Target, a membrane protein from Roseibacillus persicicus: MNTQGGNKLAQDVVIDGKLKFVDRLVFNGRLKGEITSEGALALQAQSLVEATITVKTVVIEGKVVGNVMATESARLLPSAVLIGNITTPSLTVDSGATFQGQATIGKPTLASK

Starting antibody Fv: VH: QVQLVQSGAEVKKPGASVKVSCRASGYTPTNVYDHWVRQAPGQGLEWMGWSNAKRGITNYTQKFQGRVTLTTDTSINTAYMELSRLRPDDTAVYYCARSRSVGGGSARLDPWGQGTLVTVSS VL: QSVLTQPPSASGSPGQSVTISCTGTSNDLPPDYLVSWYQHHPGKAPKLMIYENWIQASGVPDRFSGSKSGNTASLTVSGLQAEDEADYYCNSATRSGQVVFGGGTKLTVL

Here is the predicted structure of the unmutated complex.
């Protein structure tokens, strides 16, 4: 069941597995596994994501441990913590964010695993 | 959940100063940006500046530099905007608003105060 | 003159959809910037409707949606209702923290 504003998963949500969405997701819970979409992901302040993330865009306010591939852009807001590598054509790391890993700036090459 | 309540309307003569207060109620974080935005009759929203009391910094648009002073009394969770050397074209509704961050192409203003009408006339 | 350009007016009939644009140059609204949208009824405080280009603020109906592609952000109001008649402003900020509002769009419900 879709809404025009996109899907929202609150801070009490816990997922162990693969999360796929089509267009938009606001996530504020805990996830271990992977997140895959051709759409936009917002990880809000209480989110804790231990995952490989492949999306079009991502805005991170919470904590991510794992590798991020954003085919269009990624933004780490001041409270964000990213531990892992990121590949994206456009990366913005706001003052106050923690990024520990390597950034590859360029269009990601999507490879089948 | 946080509410911003502003002081009442003011009528001033040209050359005077006005000081508008903006009191935050409810739970408030300490590291916030208090913005001031005005709207003159028939005009759009015009950003004037912000202050961050915890960081001890301010940022003003060049238009108001030298005439606006933004201060905060953290003991009563109140921000102040003082505009000096008032002119008739300073007649406007003045709003306070908050953000948790600013810059890098982003300013999310929420909540807003109810507005304070300042009328400047001879 | 704002560096963020909005049409000065827009209109639609009840039940229809209206899209309001907010455009800047690549310096003023690059792809990685995050736009917010505000509804302003005369005599009231502005109200945050959309933030981070597309996220609805708390209490905002789903019929308000946002998007951004390249240097243009858009606000779409679907299922138009009489109370949607208001002024609408986009905003952004420079990297150094100077806040910018678009010039505003007066939305009329016919």
């Amino acid at each position: 069941m879709n809404t025009q504003g996109g899907n929202k998963l609150a801070q009490d949500v816990v997922i162990d597995g693969k999360l796929k969405f089509v267009d938009r997701l606001v996530f504020n819970g805990r996830l271990k596994g992977e997140i895959t979409s051709e759409g936009a992901l917002a990880l809000q302040a209480q989110s804790l994501v231990e995952a490989t993330i492949t999306v079009k865009t991502v805005v991170i306010e919470g904590k991510v441990v794992g590798n991020v591939m954003a085919t269009e852009s990624a933004r780490l807001l001041p409270s964000a913590v990213l531990i892992g590598n990121i590949t994206t054509p456009s990366l913005t790391v706001d003052s106050g964010a923690t990024f520990q890993g390597q950034a590859t700036i360029g269009k990601p090459t999507l490879a089948s695993k | 959940q946080v509410q911003l309540v502003q002081s009442g309307a003011e009528v001033k003569k040209p050359g005077a100063s006005v000081k508008v207060s903006c009191r935050a109620s409810g739970y408030t974080p300490t590291n916030v940006y208090d913005h001031w935005v005005r709207q003159a009759p028939g005009q759009g929203l015009e950003w004037m500046g912000w202050s961050n009391a915890k960081r001890g910094i301010t940022n003003y648009t060049q238009k108001f530099q030298g005439r606006v002073t933004l201060t905060t009394d953290t003991s009563i969770n109140t921000a102040y905007m003082e505009l000096s050397r008032l002119r008739p074209d300073d007649t406007a509704v003045y709003y306070c608003a908050r953000s948790r961050s600013v810059g890098g192409g982003s300013a999310r203003l929420d909540p807003w105060g109810q507005g304070t009408l300042v009328t400047v006339s001879s | 003159q704002s560096v963020l350009t909005q049409p000065p007016s827009a209109s639609g009939s009840p039940g229809q959809s209206v899209t309001i644009s907010c455009t800047g140059t690549s310096n003023d609204l690059p792809p990685d910037y995050l736009v917010s949208w505000y509804q302003h009824h005369p005599g009231k405080a502005p109200k945050l409707m959309i933030y981070e280009n597309w996220i609805q603020a708390s209490g905002v109906p789903d019929r308000f949606s946002g998007s951004k592609s390249g240097n243009t952000a858009s606000l779409t109001v679907s299922g138009l209702q009489a109370e949607d008649e208001a002024d609408y402003y986009c905003n952004s900020a420079t990297r150094s923290g100077q806040v910018v509002f678009g010039g505003g769009t007066k939305l009329t419900v016919l």

The site ran across the target's strands, from nonpolar Val26, Ala40, Ala42 and Val59 to Arg75 and the neighbouring loops. Binder residues are marked VH or VL, unmarked residues are the target's, and numbering is sequential along each chain. Every structure and outcome was computed, and nothing was measured.

Round 1 tried VH Ser101Leu in CDR-H3, which was predicted to be harmless but no help. Serine rested against Pro78 and leucine did the same, so the extra nonpolar bulk found no new partner. The starting design remained the incumbent.

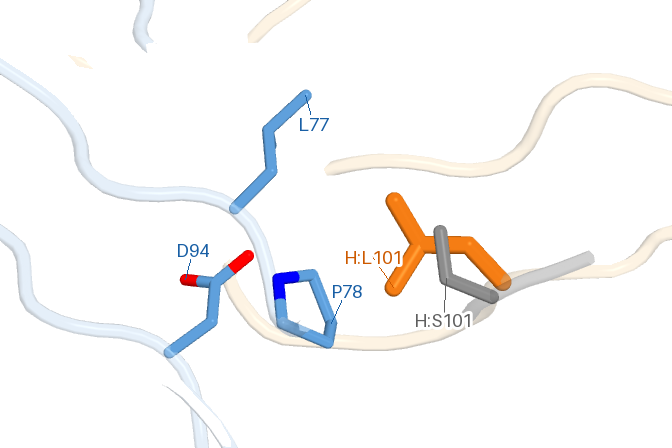
VH Ser101Leu near Leu77, Pro78 and Asp94, with the old side chain gray, the new one orange and target residues blue. Here and below, any dashes link polar atoms that lie close in one sampled model; a bond that most other predictions lack is treated as absent in the text.

In round 2, the framework edit VL Tyr51Asn scored below the incumbent and was dropped. Tyrosine had hydrogen-bonded to Gln44, whereas asparagine, probably too short to reach, made no lasting contact. The hydrogen bond from VL Asp32 to Thr92 also disappeared.

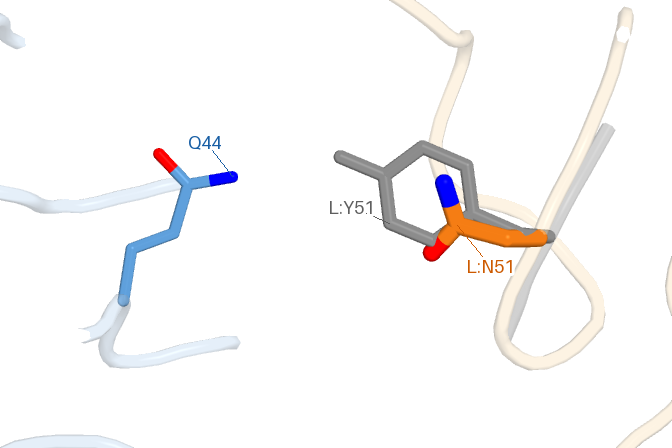
VL Tyr51Asn beside Gln44.

Round 3 made VL Ile55Phe in CDR-L2, and the variant was expected to be a far weaker binder. Isoleucine had fitted against Val26 and Ala42. With phenylalanine the Fv could not be placed reliably, suggesting that this patch had no room for a rigid ring.

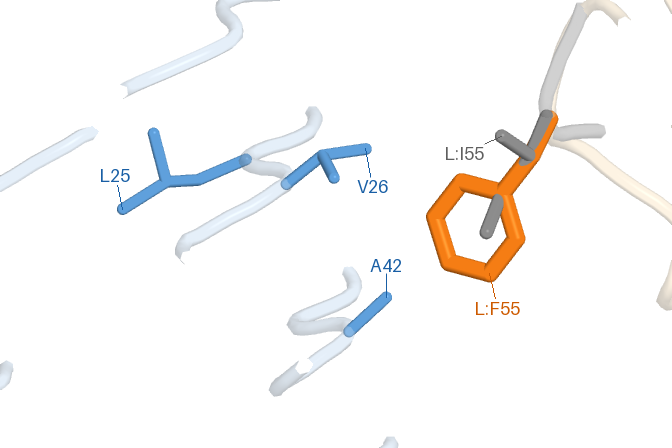
VL Ile55Phe laid onto the incumbent's pose, with Leu25, Val26 and Ala42.

Round 4 combined VH Gly103Ser, VH Gly104Ala, VL Tyr51Trp and VL Glu52Trp, and ranked lower than the incumbent. In CDR-H3, VH Ser103 gained a hydrogen bond to Asp94, and VH Ala104 kept the backbone bond to Arg75. In CDR-L2, VL Trp52 replaced an acid lying close to Glu61 with a ring against Ala42, Val59, Glu61 and Leu77. However, VL Trp51 only grazed Gln44, VH Ser101 left Pro78, and VL Leu34 left Arg75. The losses may have outweighed the gains, though no single edit could be blamed.

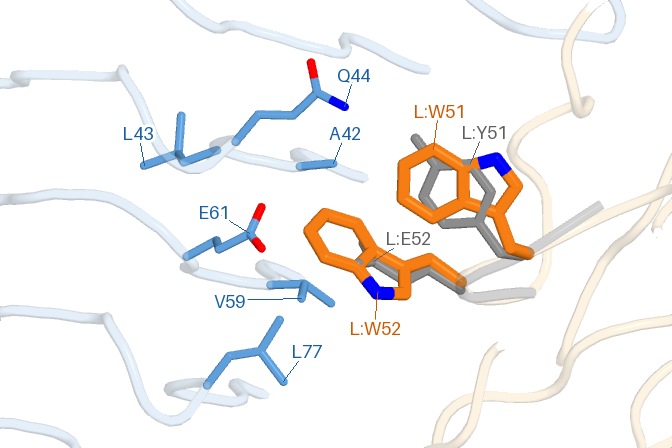
VL Glu52Trp and VL Tyr51Trp among Ala42, Gln44, Val59, Glu61 and Leu77.

VL Gln56Leu, the CDR-L2 edit of round 5, scored level with the incumbent and was not kept. The hydrogen bond to Lys8 used the binder's backbone and survived the swap. Leucine also touched Gly5, to no evident benefit.

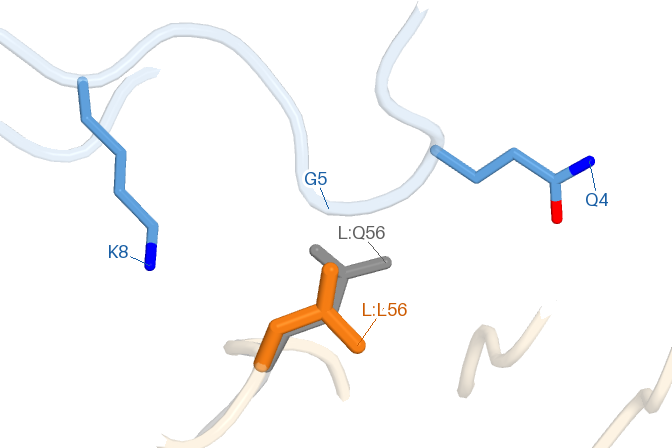
VL Gln56Leu near Gln4, Gly5 and Lys8.

Round 6 introduced VL Trp54Asp in the same loop and was predicted to be very harmful. The broad indole had covered Arg24, Val26, Ala40 and Ala42, and without it no dependable binding pose emerged. A small charged group presumably could not replace that nonpolar surface, even with an arginine nearby.

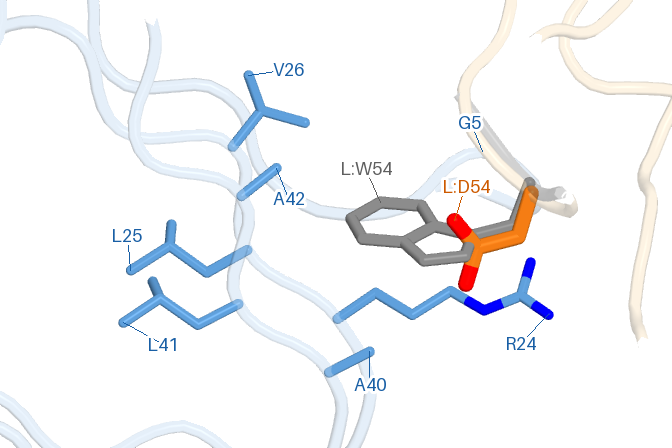
VL Trp54Asp superimposed on the incumbent's pose, with Arg24, Val26, Ala40 and Ala42.

In round 7, VH Ser106Tyr, VL Trp54Glu, VL Ile55Trp and VL Gln56Glu together scored far below the incumbent. VH Ser106 had only brushed Arg75, but the VL residues had held the nonpolar patch and Lys8. The new complex was too uncertain to read. Replacing VL Trp54 and VL Ile55 was a plausible cause, given the earlier single edits, but was not isolated here.

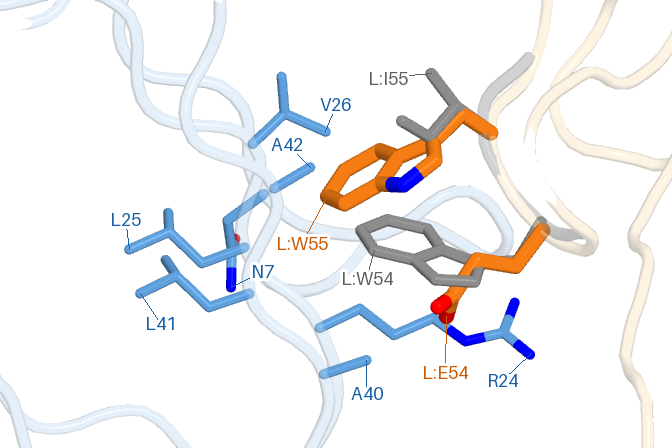
VL Ile55Trp and VL Trp54Glu laid onto the incumbent's pose, near Arg24, Val26, Ala40 and Ala42.

Round 8 tested VL Ile55Met, which ranked far lower. The packing on Val26 and Ala42 gave way to an unreliable pose. Methionine is nonpolar and flexible, so the patch seemed to need isoleucine's compact, branched shape as well as its greasiness.

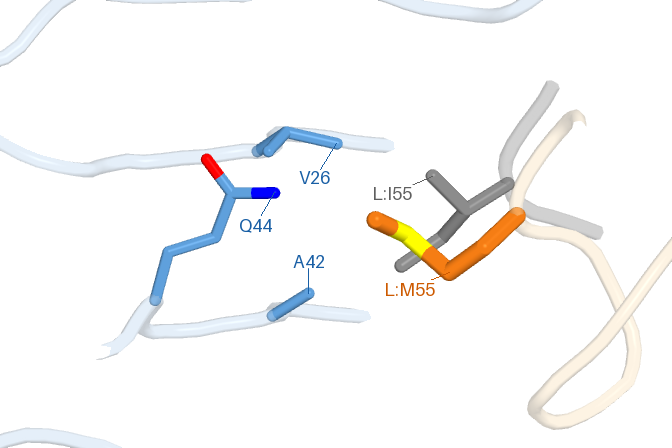
VL Ile55Met beside Val26, Ala42 and Gln44.

With VL Asp32Gln in CDR-L1, round 9 left the ranking about unchanged. The backbone bond to Arg75 persisted while the hydrogen bond to Thr92 went, suggesting that the latter mattered little. The starting design was still the incumbent.

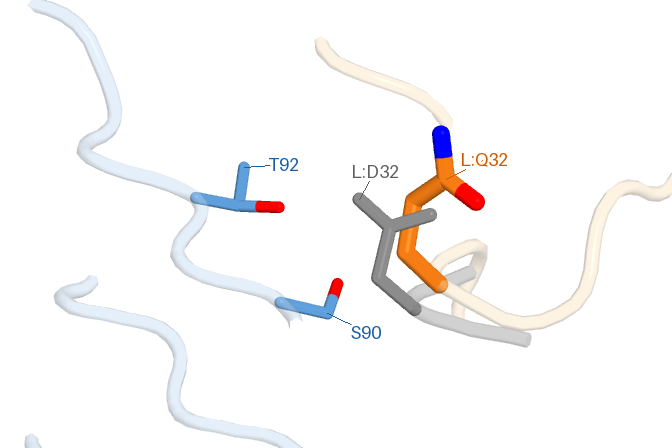
VL Asp32Gln near Ser90 and Thr92.

Round 10 made VL Leu34Phe in CDR-L1, which scored above the incumbent and replaced it. Leucine had touched Val59 and Arg75; phenylalanine lay against Arg75 alone, and the pose shifted. VH Arg100 reached Pro78, VL Tyr51 switched its hydrogen bond from Gln44 to Glu61, and VL Asp32 released Thr92. VL Glu52 left the like charge of Glu61 and settled against Arg75. Aromatic rings pair well with arginine, although the gain may equally have come from the rearrangement.

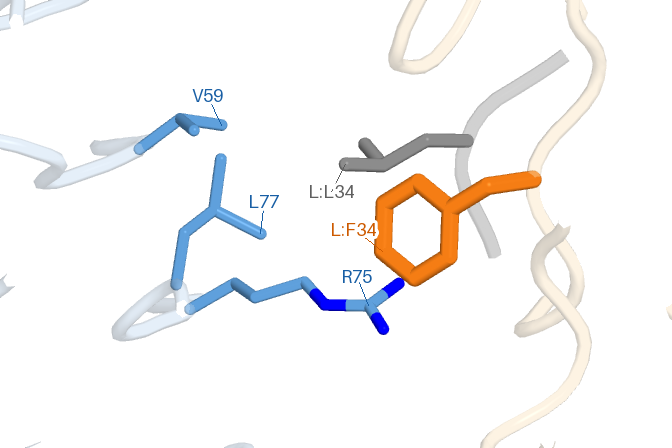
VL Leu34Phe with Val59, Arg75 and Leu77.

In round 11, VH Gly103Glu in CDR-H3 was predicted to be helpful and was carried forward. Glycine had scarcely met Arg75, while glutamate formed a backbone hydrogen bond to it. Being less flexible, it may have steadied the loop enough to offset bringing an acid near Asp94.

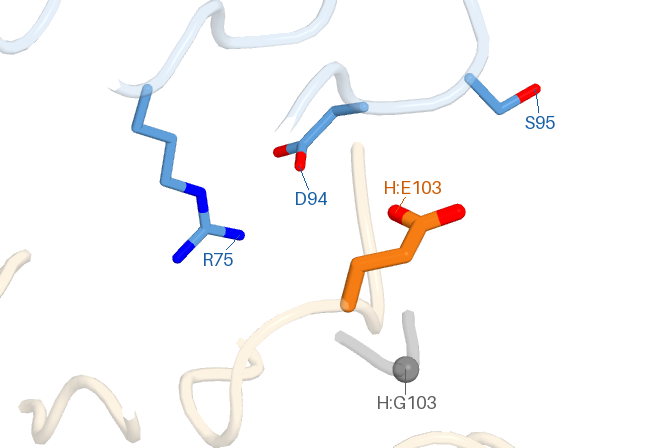
VH Gly103Glu near Arg75, Asp94 and Ser95.

Round 12 followed with VH Glu103Ile, giving a variant expected to be a much weaker binder than the incumbent. Isoleucine kept the backbone bond to Arg75 and pressed against Asp94. VH Arg55 gained a hydrogen bond to Ser95, while VH Ser101 lost Pro78. A branched nonpolar group may have suited this polar spot poorly, but the contacts did not explain so large a drop.

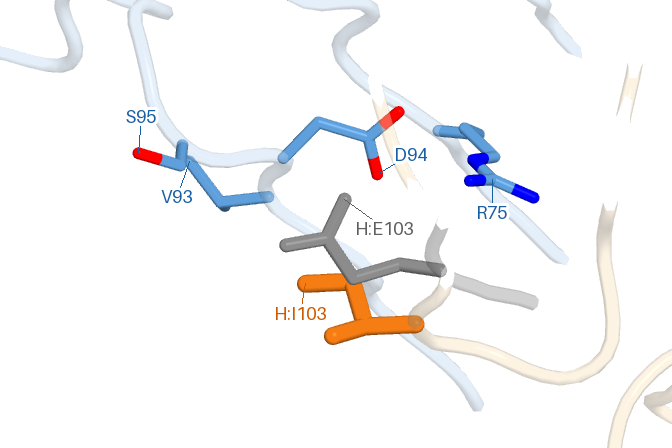
VH Glu103Ile among Arg75, Val93, Asp94 and Ser95.

VH Glu103Asp, in round 13, ranked alongside the incumbent, so glutamate stayed. The shorter acid kept the Arg75 backbone bond, lay against Asp94 and hydrogen-bonded to the backbone of Ser95. Either acid seemed acceptable despite the neighbouring negative charge.

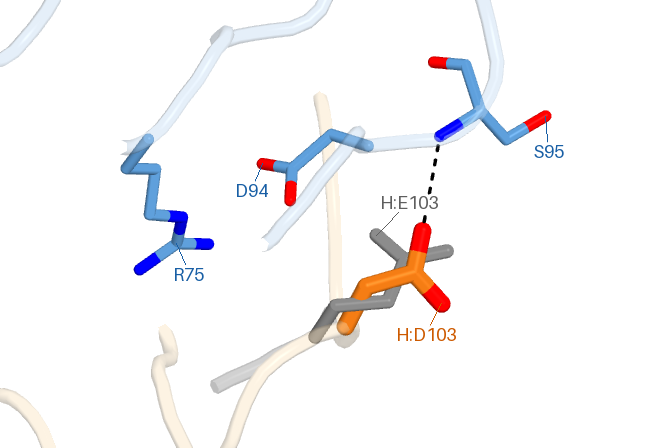
VH Glu103Asp beside Arg75, Asp94 and Ser95.

Round 14 tried VH Ser101Met, which scored far below the incumbent. By now serine touched Pro78 and Asp94 and hydrogen-bonded to the latter. Methionine lost that bond and extended onto Arg75 and Leu77, both of which VL Glu52 gave up. Leucine had been tolerated here in the starting pose, so the penalty probably reflected the hydrogen bond and closer neighbours acquired since.

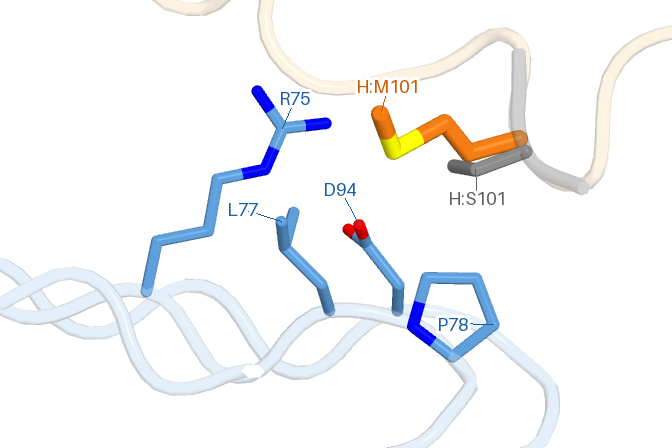
VH Ser101Met with Arg75, Leu77, Pro78 and Asp94.

Round 15 combined VH Lys54Gly, VH Gly104His, VL Phe34Tyr and VL Arg95Lys, and the set ranked higher, becoming the incumbent. Where glycine had skimmed Arg75, VH His104 lay against Thr92 and Asp94 and hydrogen-bonded to the latter, a pairing suited to its polar ring. VL Tyr34 stayed on Arg75, and the other two positions had no stable contact before or after. VH Glu103 traded its Arg75 bond for one to Ser95, VL Tyr51 regained Gln44, VL Ile55 regained Val26, and VH Ser101 stopped packing against Asp94. The gain could not be assigned to any one edit.

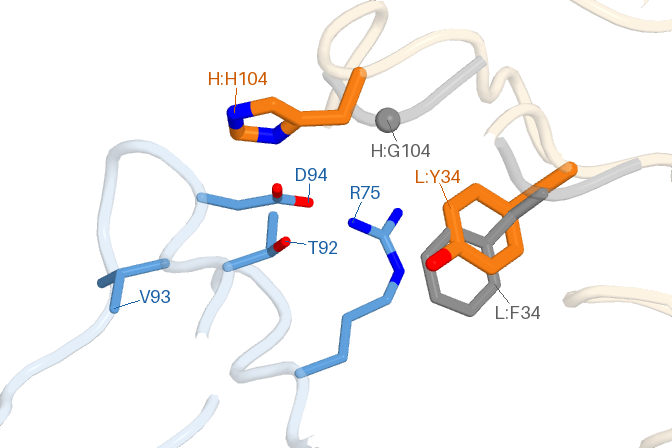
VH Gly104His and VL Phe34Tyr with Arg75, Thr92, Val93 and Asp94.

That design was the best overall, confidently modelled and expected to be a far stronger binder than the start. It carried VH Lys54Gly, VH Gly103Glu, VH Gly104His, VL Leu34Tyr and VL Arg95Lys.

Final Fv: VH: QVQLVQSGAEVKKPGASVKVSCRASGYTPTNVYDHWVRQAPGQGLEWMGWSNAGRGITNYTQKFQGRVTLTTDTSINTAYMELSRLRPDDTAVYYCARSRSVEHGSARLDPWGQGTLVTVSS VL: QSVLTQPPSASGSPGQSVTISCTGTSNDLPPDYYVSWYQHHPGKAPKLMIYENWIQASGVPDRFSGSKSGNTASLTVSGLQAEDEADYYCNSATKSGQVVFGGGTKLTVL

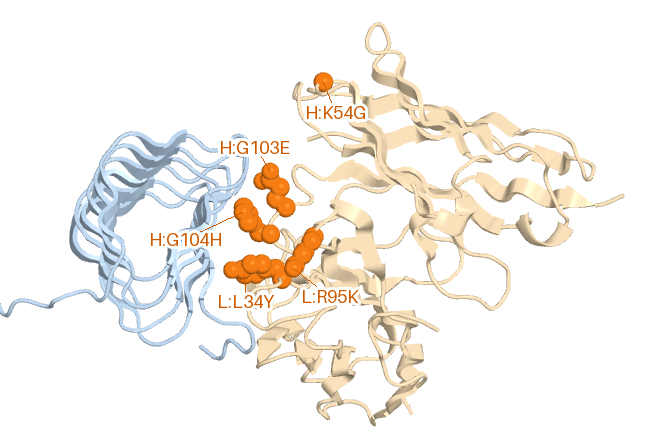
The final complex, with the target pale blue, the binder pale orange and side chains that differ from the start as orange spheres.

The predictions favored a binder that covered the Val26 and Ala42 patch with a broad aromatic at VL 54 and a compact, branched isoleucine at VL 55. They preferred an aromatic at VL 34 against Arg75, and a tyrosine at VL 51 reaching Gln44 and Glu61. Along the Pro78 and Asp94 loops they favored a small polar residue at VH 101 and an acid at VH 103, with histidine at VH 104 supported only as part of a set. Salt bridges from VL Glu52 to Arg75, VH Arg108 to Glu61 and VL Asp62 to Lys8 completed the modelled interface, though none was tested alone. The predictions argued against an acid at VL 54, longer or aromatic side chains at VL 55, a short one at VL 51, and, in the shifted pose, nonpolar bulk at VH 101 or VH 103.